How does a binder grip a surface where greasy side chains, small polar groups and charges lie side by side? That is the problem posed by this mostly helical site on an SCP-2 sterol transfer family protein from a Gammaproteobacteria bacterium. Its tryptophan, leucine and isoleucine offer nonpolar surface, while its hydroxyls and charged groups need either water or a polar partner.

The target sequence is: MLNLFGNDWMSKYKDEWNKDPYLAKKLNEIKFTSTIGYGFPDEPRPRACIVIKNGYVVEAGNYTGQPLNWDLRAKQTHWEEWINREVSSTGLGLAWSTGKLKFIKGDYKEMIKSPAMSSPFIKSFSAMSRIS

The starting binder is this nanobody (VHH): QVQLVESGGGLVQTGDSLRLSCAASGRTSDIFLLGWFRQAPGKERELVAAIIVIWGSTYYADFAKGRFTISRDNAKNMLYLRMSSLKPEDTAVYYCAAVTGRREDRGTEPYHYWGQGTQVTVSS

In silico complex, binder last:
């Protein structure tokens, strides 16, 4: 099993993201360009990030100081729970509202108001579940 | 700021039904989640049921499935919990809760509002 958010894991995540027409292709339709960090609570920086250009991940791996638009933190057990059991929109909403999924950067409440973003956001967790 | 006032608690017998009510007032347009929590003596507060407002979807804790029903009246800003087939282990203080997003820079953390709670006691 690959280490969560390690370079090899992130490389596979990039592949799963880019081949998913309900994730990369949908975000391409709105030319979504952003940088997303992933990590754990109580650490000063995320462990890893992806760089997205027009919906597709063009860079994925260790966080080395890239400017972030989003910075997502949760305990490893919570990440594993969502990856292993595929999280629903209700499950993510509950995770945010109870503090299990933290947005150090980015506004979850504003993101879910846009169907063009909220659906691919959920799919990004589905892409994680396909890595193993 | 959101104010929550619970009502409908009381002493009932095993097998009875009871409906709790929660009146929400104040800045209710920013509410993301409305829910019921409970705290029994010597135990931590636990989620019973919730509604995610934007989707209208509901969540129930395992102990509540099939026995409890959460519902909402948006026009009256009321949240309800209908509890049936009550058991002594359901004895607790029941709290209405609202979760909002606070806006700070570009990140938002949830903020919880709580009512004062209403006691439900289920006798054997």
């Amino acid at each position: 099993m690959l280490n969560l958010f390690g370079n090899d894991w992130m490389s596979k995540y990039k592949d799963e993201w880019n081949k998913d027409p309900y994730l990369a292709k949908k975000l391409n339709e709105i030319k979504f360009t952003s940088t997303i960090g992933y990590g754990f609570p109580d650490e000063p920086r995320p462990r890893a990030c992806i760089v997205i250009k027009n919906g597709y991940v063009v860079e994925a791996g260790n966080y080395t100081g890239q400017p972030l638009n989003w910075d997502l933190r949760a305990k490893q057990t919570h990440w594993e729970e969502w990856i292993n059991r595929e999280v629903s929109s209700t499950g993510l909403g509950l995770a945010w509202s109870t503090g299990k999924l933290k947005f150090i950067k980015g506004d979850y409440k504003e993101m879910i108001k846009s169907p063009a973003m909220s659906s691919p956001f959920i799919k990004s967790f589905s892409a994680m579940s396909r890595i193993s | 700021q959101v104010q929550l006032v619970e009502s409908g608690g009381g002493l009932v017998q095993t097998g009875d039904s009871l409906r709790l009510s929660c009146a929400a007032s104040g800045r209710t347009s920013d509410i993301f989640l409305l829910g019921w929590f409970r705290q029994a003596p010597g135990k931590e507060r636990e989620l019973v049921a919730a509604i995610i407002v934007i989707w209208g979807s509901t969540y129930y804790a395992d102990f509540a499935k099939g026995r409890f029903t959460i519902s909402r009246d948006n026009a009256k800003n009321m949240l309800y919990l209908r509890m049936s087939s009550l058991k002594p282990e359901d004895t607790a203080v029941y709290y209405c809760a609202a979760v909002t997003g606070r806006r700070e820079d570009r990140g938002t953390e949830p903020y919880h509002y709580w009512g004062q709670g209403t006691q439900v006691t289920v006798s054997s």

All structures and effects described here come from computation, and none from experiment. Nanobody numbering is sequential along the chain, and target residues are always marked as such.

Q: What does I54N do in CDR2?

A: Predicted affinity decreases sharply. I54 rests against target I112 and K113, and the variant cannot be placed reliably. A short, polar amide is probably a poor match for the hydrocarbon parts of those side chains.

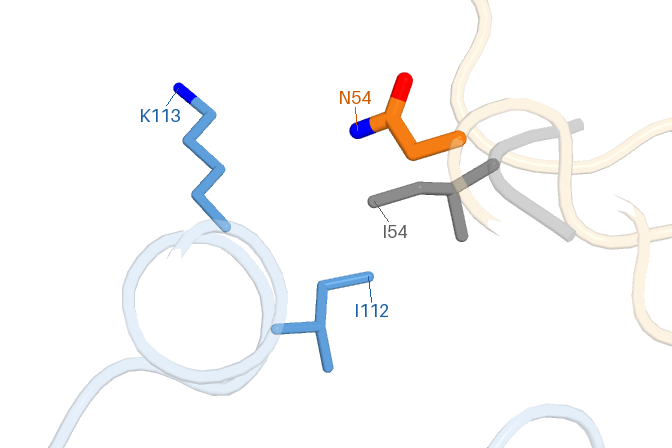
I54N beside target I112 and K113, with the old side chain gray, the new one orange and target residues blue. The close-ups each come from a single predicted structure, whose polar contacts are dashed; the text counts only contacts that most of the models share.

Q: How does F32Y, in CDR1, fare?

A: It underperforms in silico. F32 nestles among target G93, W96, Y108 and I112. The variant's binding position is uncertain, but the added hydroxyl may lack room or a partner in this largely nonpolar patch.

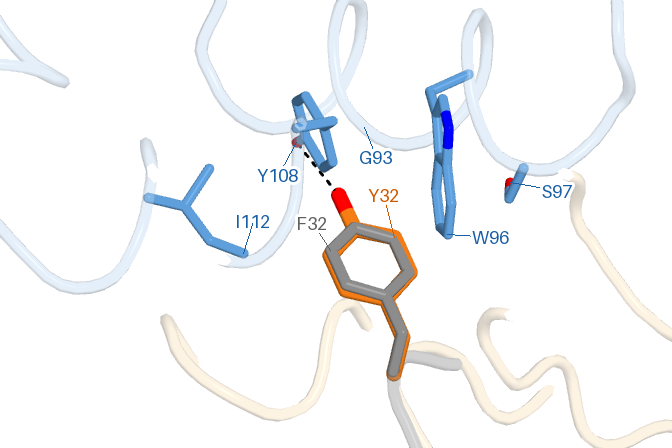
F32Y with target G93, W96, S97, Y108 and I112.

Q: What follows from Y111P+H112F in CDR3?

A: The pair is predicted to be highly damaging. Y111 has no stable target contact, while H112 hydrogen-bonds to the backbone of target S97. Phenylalanine cannot make that bond and proline may distort the loop, so either could explain why no dependable complex emerges.

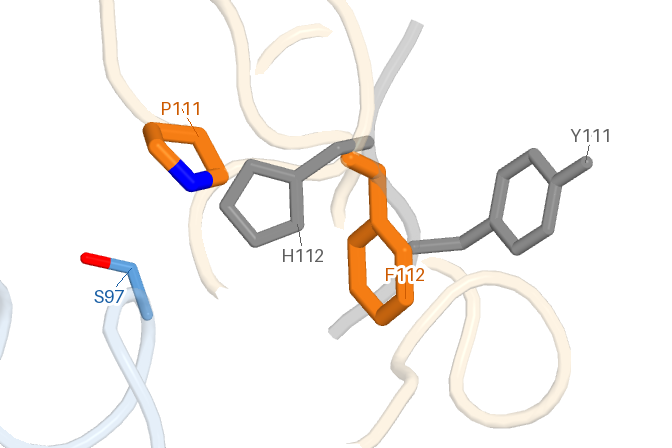
Y111P+H112F with target S97.

Q: And T108R, in the same loop?

A: The predicted effect is strongly negative. T108 makes a backbone hydrogen bond to target W96 and also bonds to target D107. Arginine could in principle pair with that aspartate, but the variant finds no clear binding position, suggesting that size matters more here than charge.

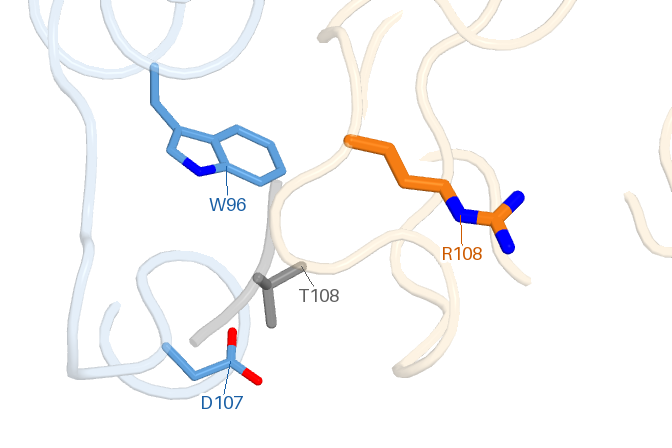
T108R laid onto the earlier design's pose, with target W96 and D107.

Q: What happens with T58S+E109D, in CDR2 and CDR3?

A: Predicted affinity falls steeply. T58 only grazes target T90, as E109 does target W96, and the variant's placement is unresolved. Such faint contacts do not explain the loss.

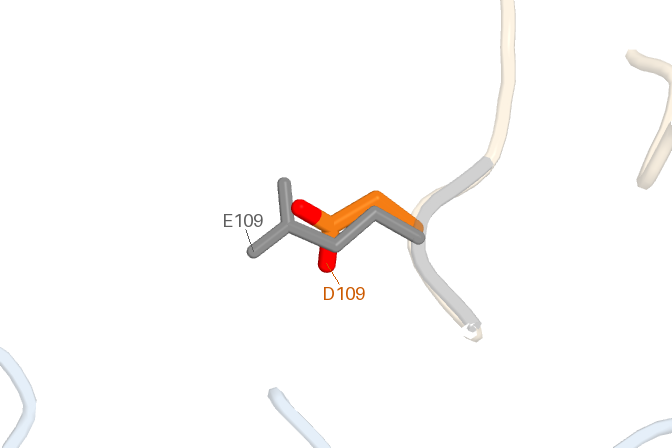
E109D, with no target residue close enough to draw.

Q: How about L33F+T100A, in CDR1 and CDR3?

A: This variant underperforms badly in silico. L33 lightly brushes target L94 and S97, and T100 just reaches target W96. No trustworthy complex results. A bulkier ring or a lost hydroxyl might unsettle the loops, but their effects cannot be separated.

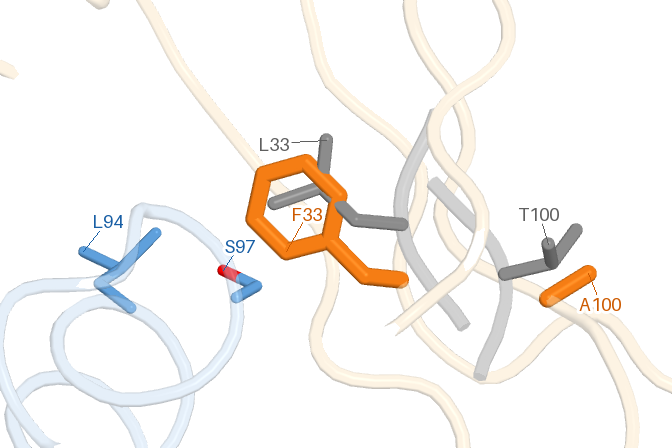
L33F+T100A with target L94 and S97.

Q: What does Y111K do in CDR3?

A: Predicted affinity increases, and this variant replaces the start as the running best. Neither tyrosine nor lysine holds a lasting target contact here, but binder R103 gains a salt bridge with target D107. The benefit therefore seems indirect, perhaps through a shift in how CDR3 sits.

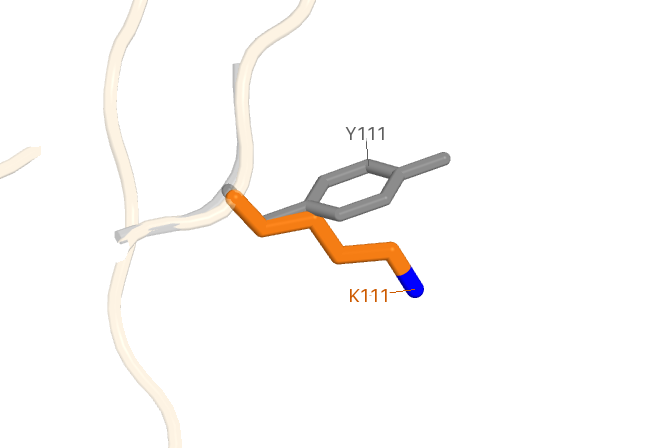
Y111K, with no target residue near enough to show.

Q: What comes of adding S57G+Y59R in CDR2?

A: The pair is predicted to be severely deleterious. S57 touches and hydrogen-bonds to target T90, while Y59 leans on target L94. Glycine removes the hydroxyl and arginine brings charge toward a leucine, either of which may be why the variant has no convincing fit.

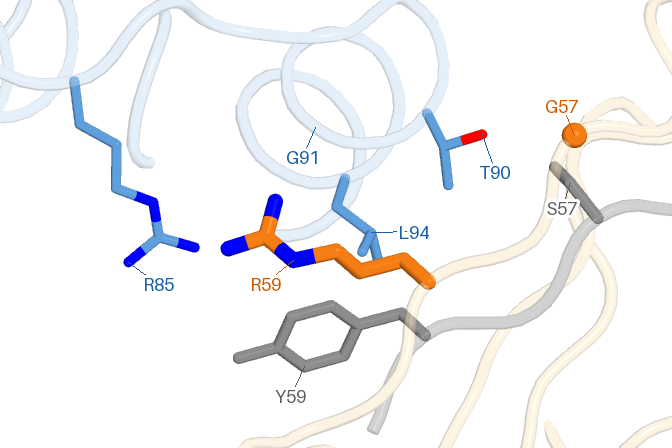
S57G+Y59R with target R85, T90, G91 and L94.

Q: How does E104T, in CDR3, compare with the running best?

A: It is predicted to be beneficial and is kept alongside Y111K. Position 104 makes no persistent target contact before or after. Nearby, R103 gains a salt bridge with target E110 and T108 a backbone hydrogen bond to target D107, while R106 loses its backbone bond with target G106. Removing a neighbouring negative charge may free R103 to reach the target's glutamate.

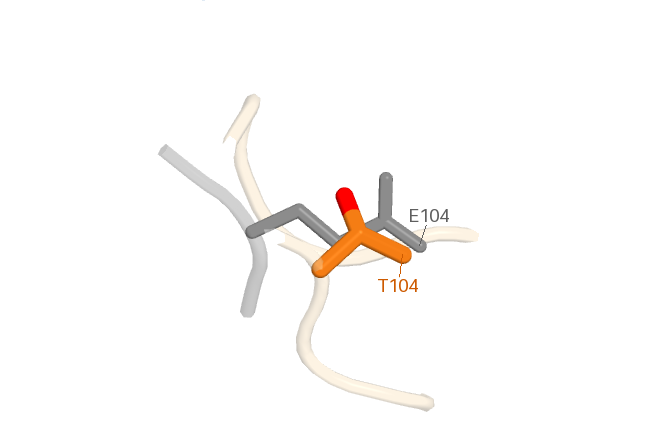
E104T, with no target residue within drawing range.

Q: What is the effect of L33I in CDR1?

A: Predicted affinity decreases greatly. L33 only skims target L94 and S97, yet the isoleucine variant cannot be positioned with confidence. The contacts offer little explanation, though leucine's shape may support the loop, which would also fit the variant containing L33F.

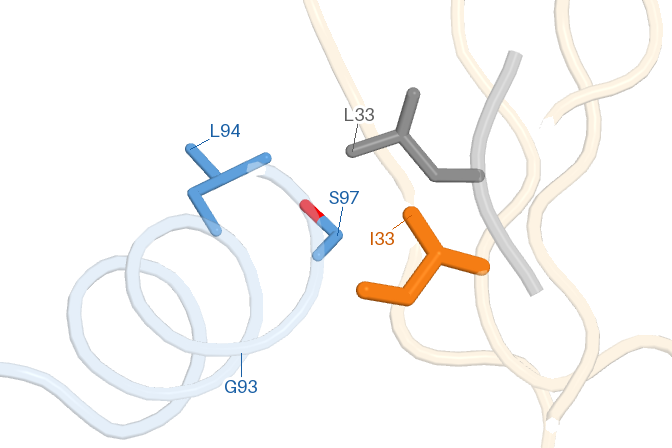
L33I with target G93, L94 and S97.

Q: Where does S57R, in CDR2, lead?

A: The predicted effect is very negative. Serine's hydrogen bond and close fit with target T90 give way to glancing contacts with target S89 and T90. A small hydroxyl appears to suit this spot, consistent with the variant containing S57G.

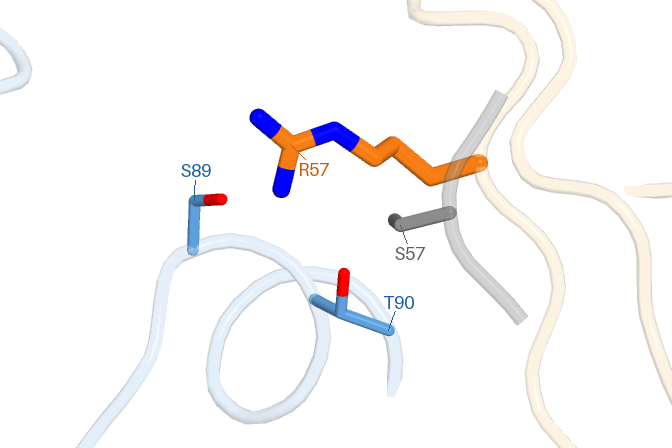
S57R with target S89 and T90.

Q: What about I54R+D105E, in CDR2 and CDR3?

A: The variant outperforms the running best in silico and takes its place. Where I54 lay against target I112, R54 hydrogen-bonds to that residue's backbone. Position 105 has no consistent target contact in either form. L33 now settles against target S97, while I52 loses its contact with target T90 and W55 its contact with target I112.

Unlike the earlier asparagine, arginine carries its polar group on a long hydrocarbon stem, which may let it reach the backbone. Still, the two changes arrive together, so neither can take sole credit.

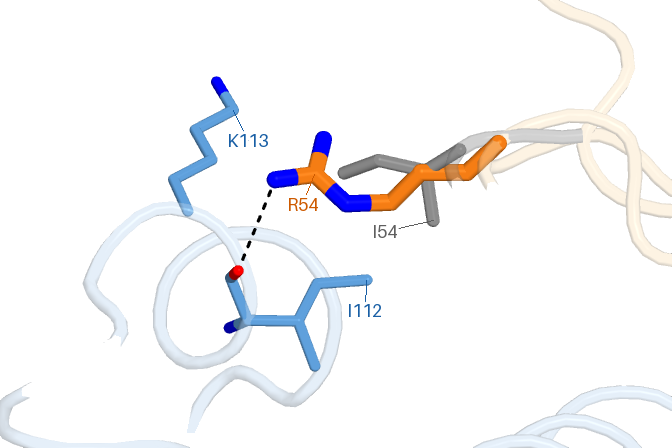
I54R with target I112 and K113.

Q: How does the neighbouring change W55N turn out?

A: It is predicted to be very damaging. W55 covers target S89 and T90, whereas asparagine keeps no regular contact. The R54 bond to target I112 also disappears, as does a contact between F32 and target K109. The large ring may help seat both CDR1 and CDR2.

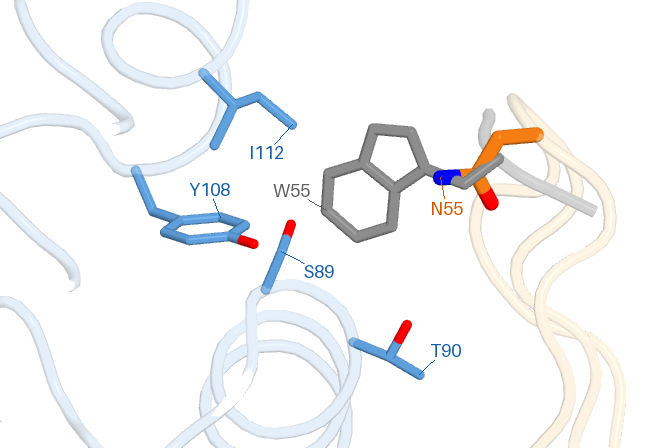
W55N with target S89, T90, Y108 and I112.

Q: What does F32I+R54G do across CDR1 and CDR2?

A: Predicted affinity drops a long way. In the running best, F32 spans target G93, W96, S97, Y108 and K109, and R54 bonds to the backbone of target I112. The variant has no reliable placement. Losing the flat ring, the arginine or both could be responsible.

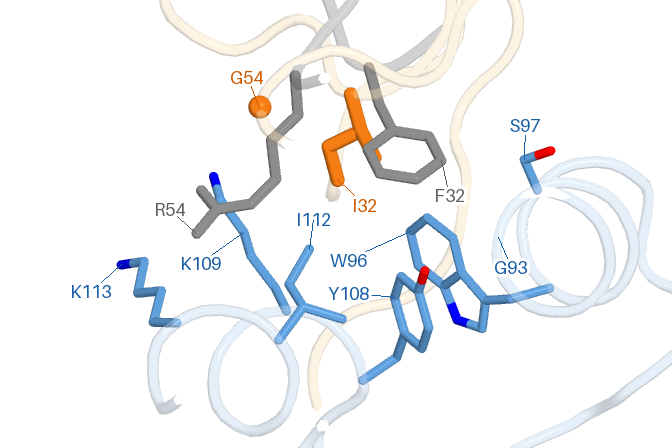
F32I+R54G with target G93, W96, S97, Y108, K109, I112 and K113.

Q: What is the result of Y59L in CDR2?

A: It underperforms by a wide margin in silico. Leucine keeps tyrosine's contact with target L94 and adds target T90, while T108 gains a contact with target W96. These additions do not account for the decline. The aromatic ring may simply fit better than a branched chain.

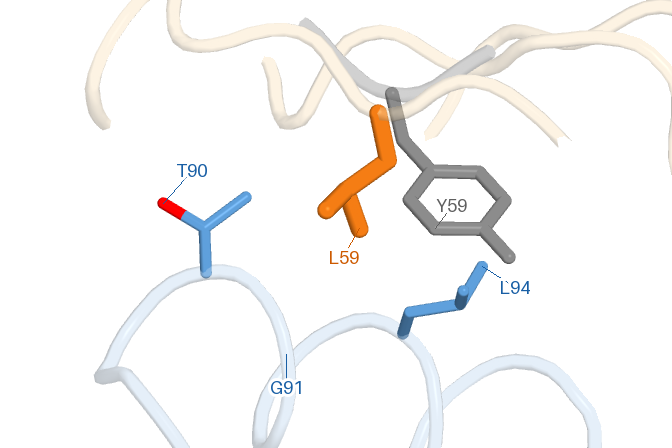
Y59L with target T90, G91 and L94.

The overall best design carries I54R+E104T+D105E+Y111K. It far outperforms the start in silico, and its interface is modelled with confidence.

Its sequence is: QVQLVESGGGLVQTGDSLRLSCAASGRTSDIFLLGWFRQAPGKERELVAAIIVRWGSTYYADFAKGRFTISRDNAKNMLYLRMSSLKPEDTAVYYCAAVTGRRTERGTEPKHYWGQGTQVTVSS

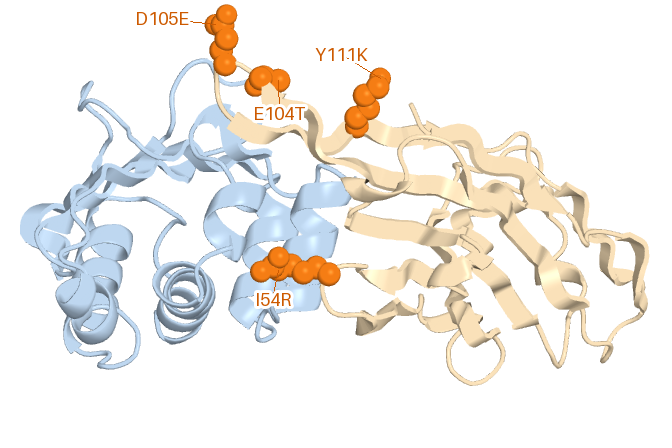
The whole final complex, with the target pale blue, the binder pale orange and side chains that differ from the start as orange spheres.

For this target, the predictions favor aromatic side chains laid across the helical surface: F32 in the patch around target G93 and W96, W55 over target S89 and T90, and Y59 on target L94. Nonpolar support comes from framework L47 on target L94, and from L33, V99 and P110 around target S97.

They also favor polar groups of the right reach: small hydroxyls at S57 and T108 for target T90 and D107, and H112 and R54 for the backbone of target S97 and I112. R103 supplies a positive charge for target E110. Away from direct contact, lysine at binder position 111 and threonine at 104 are preferred to the starting residues, while R54 is supported only in company with E105.

The predictions argue against arginine at binder positions 57 and 108, asparagine at 54 and 55, and leucine at 59. Even close substitutes such as F32Y and L33I are expected to weaken binding.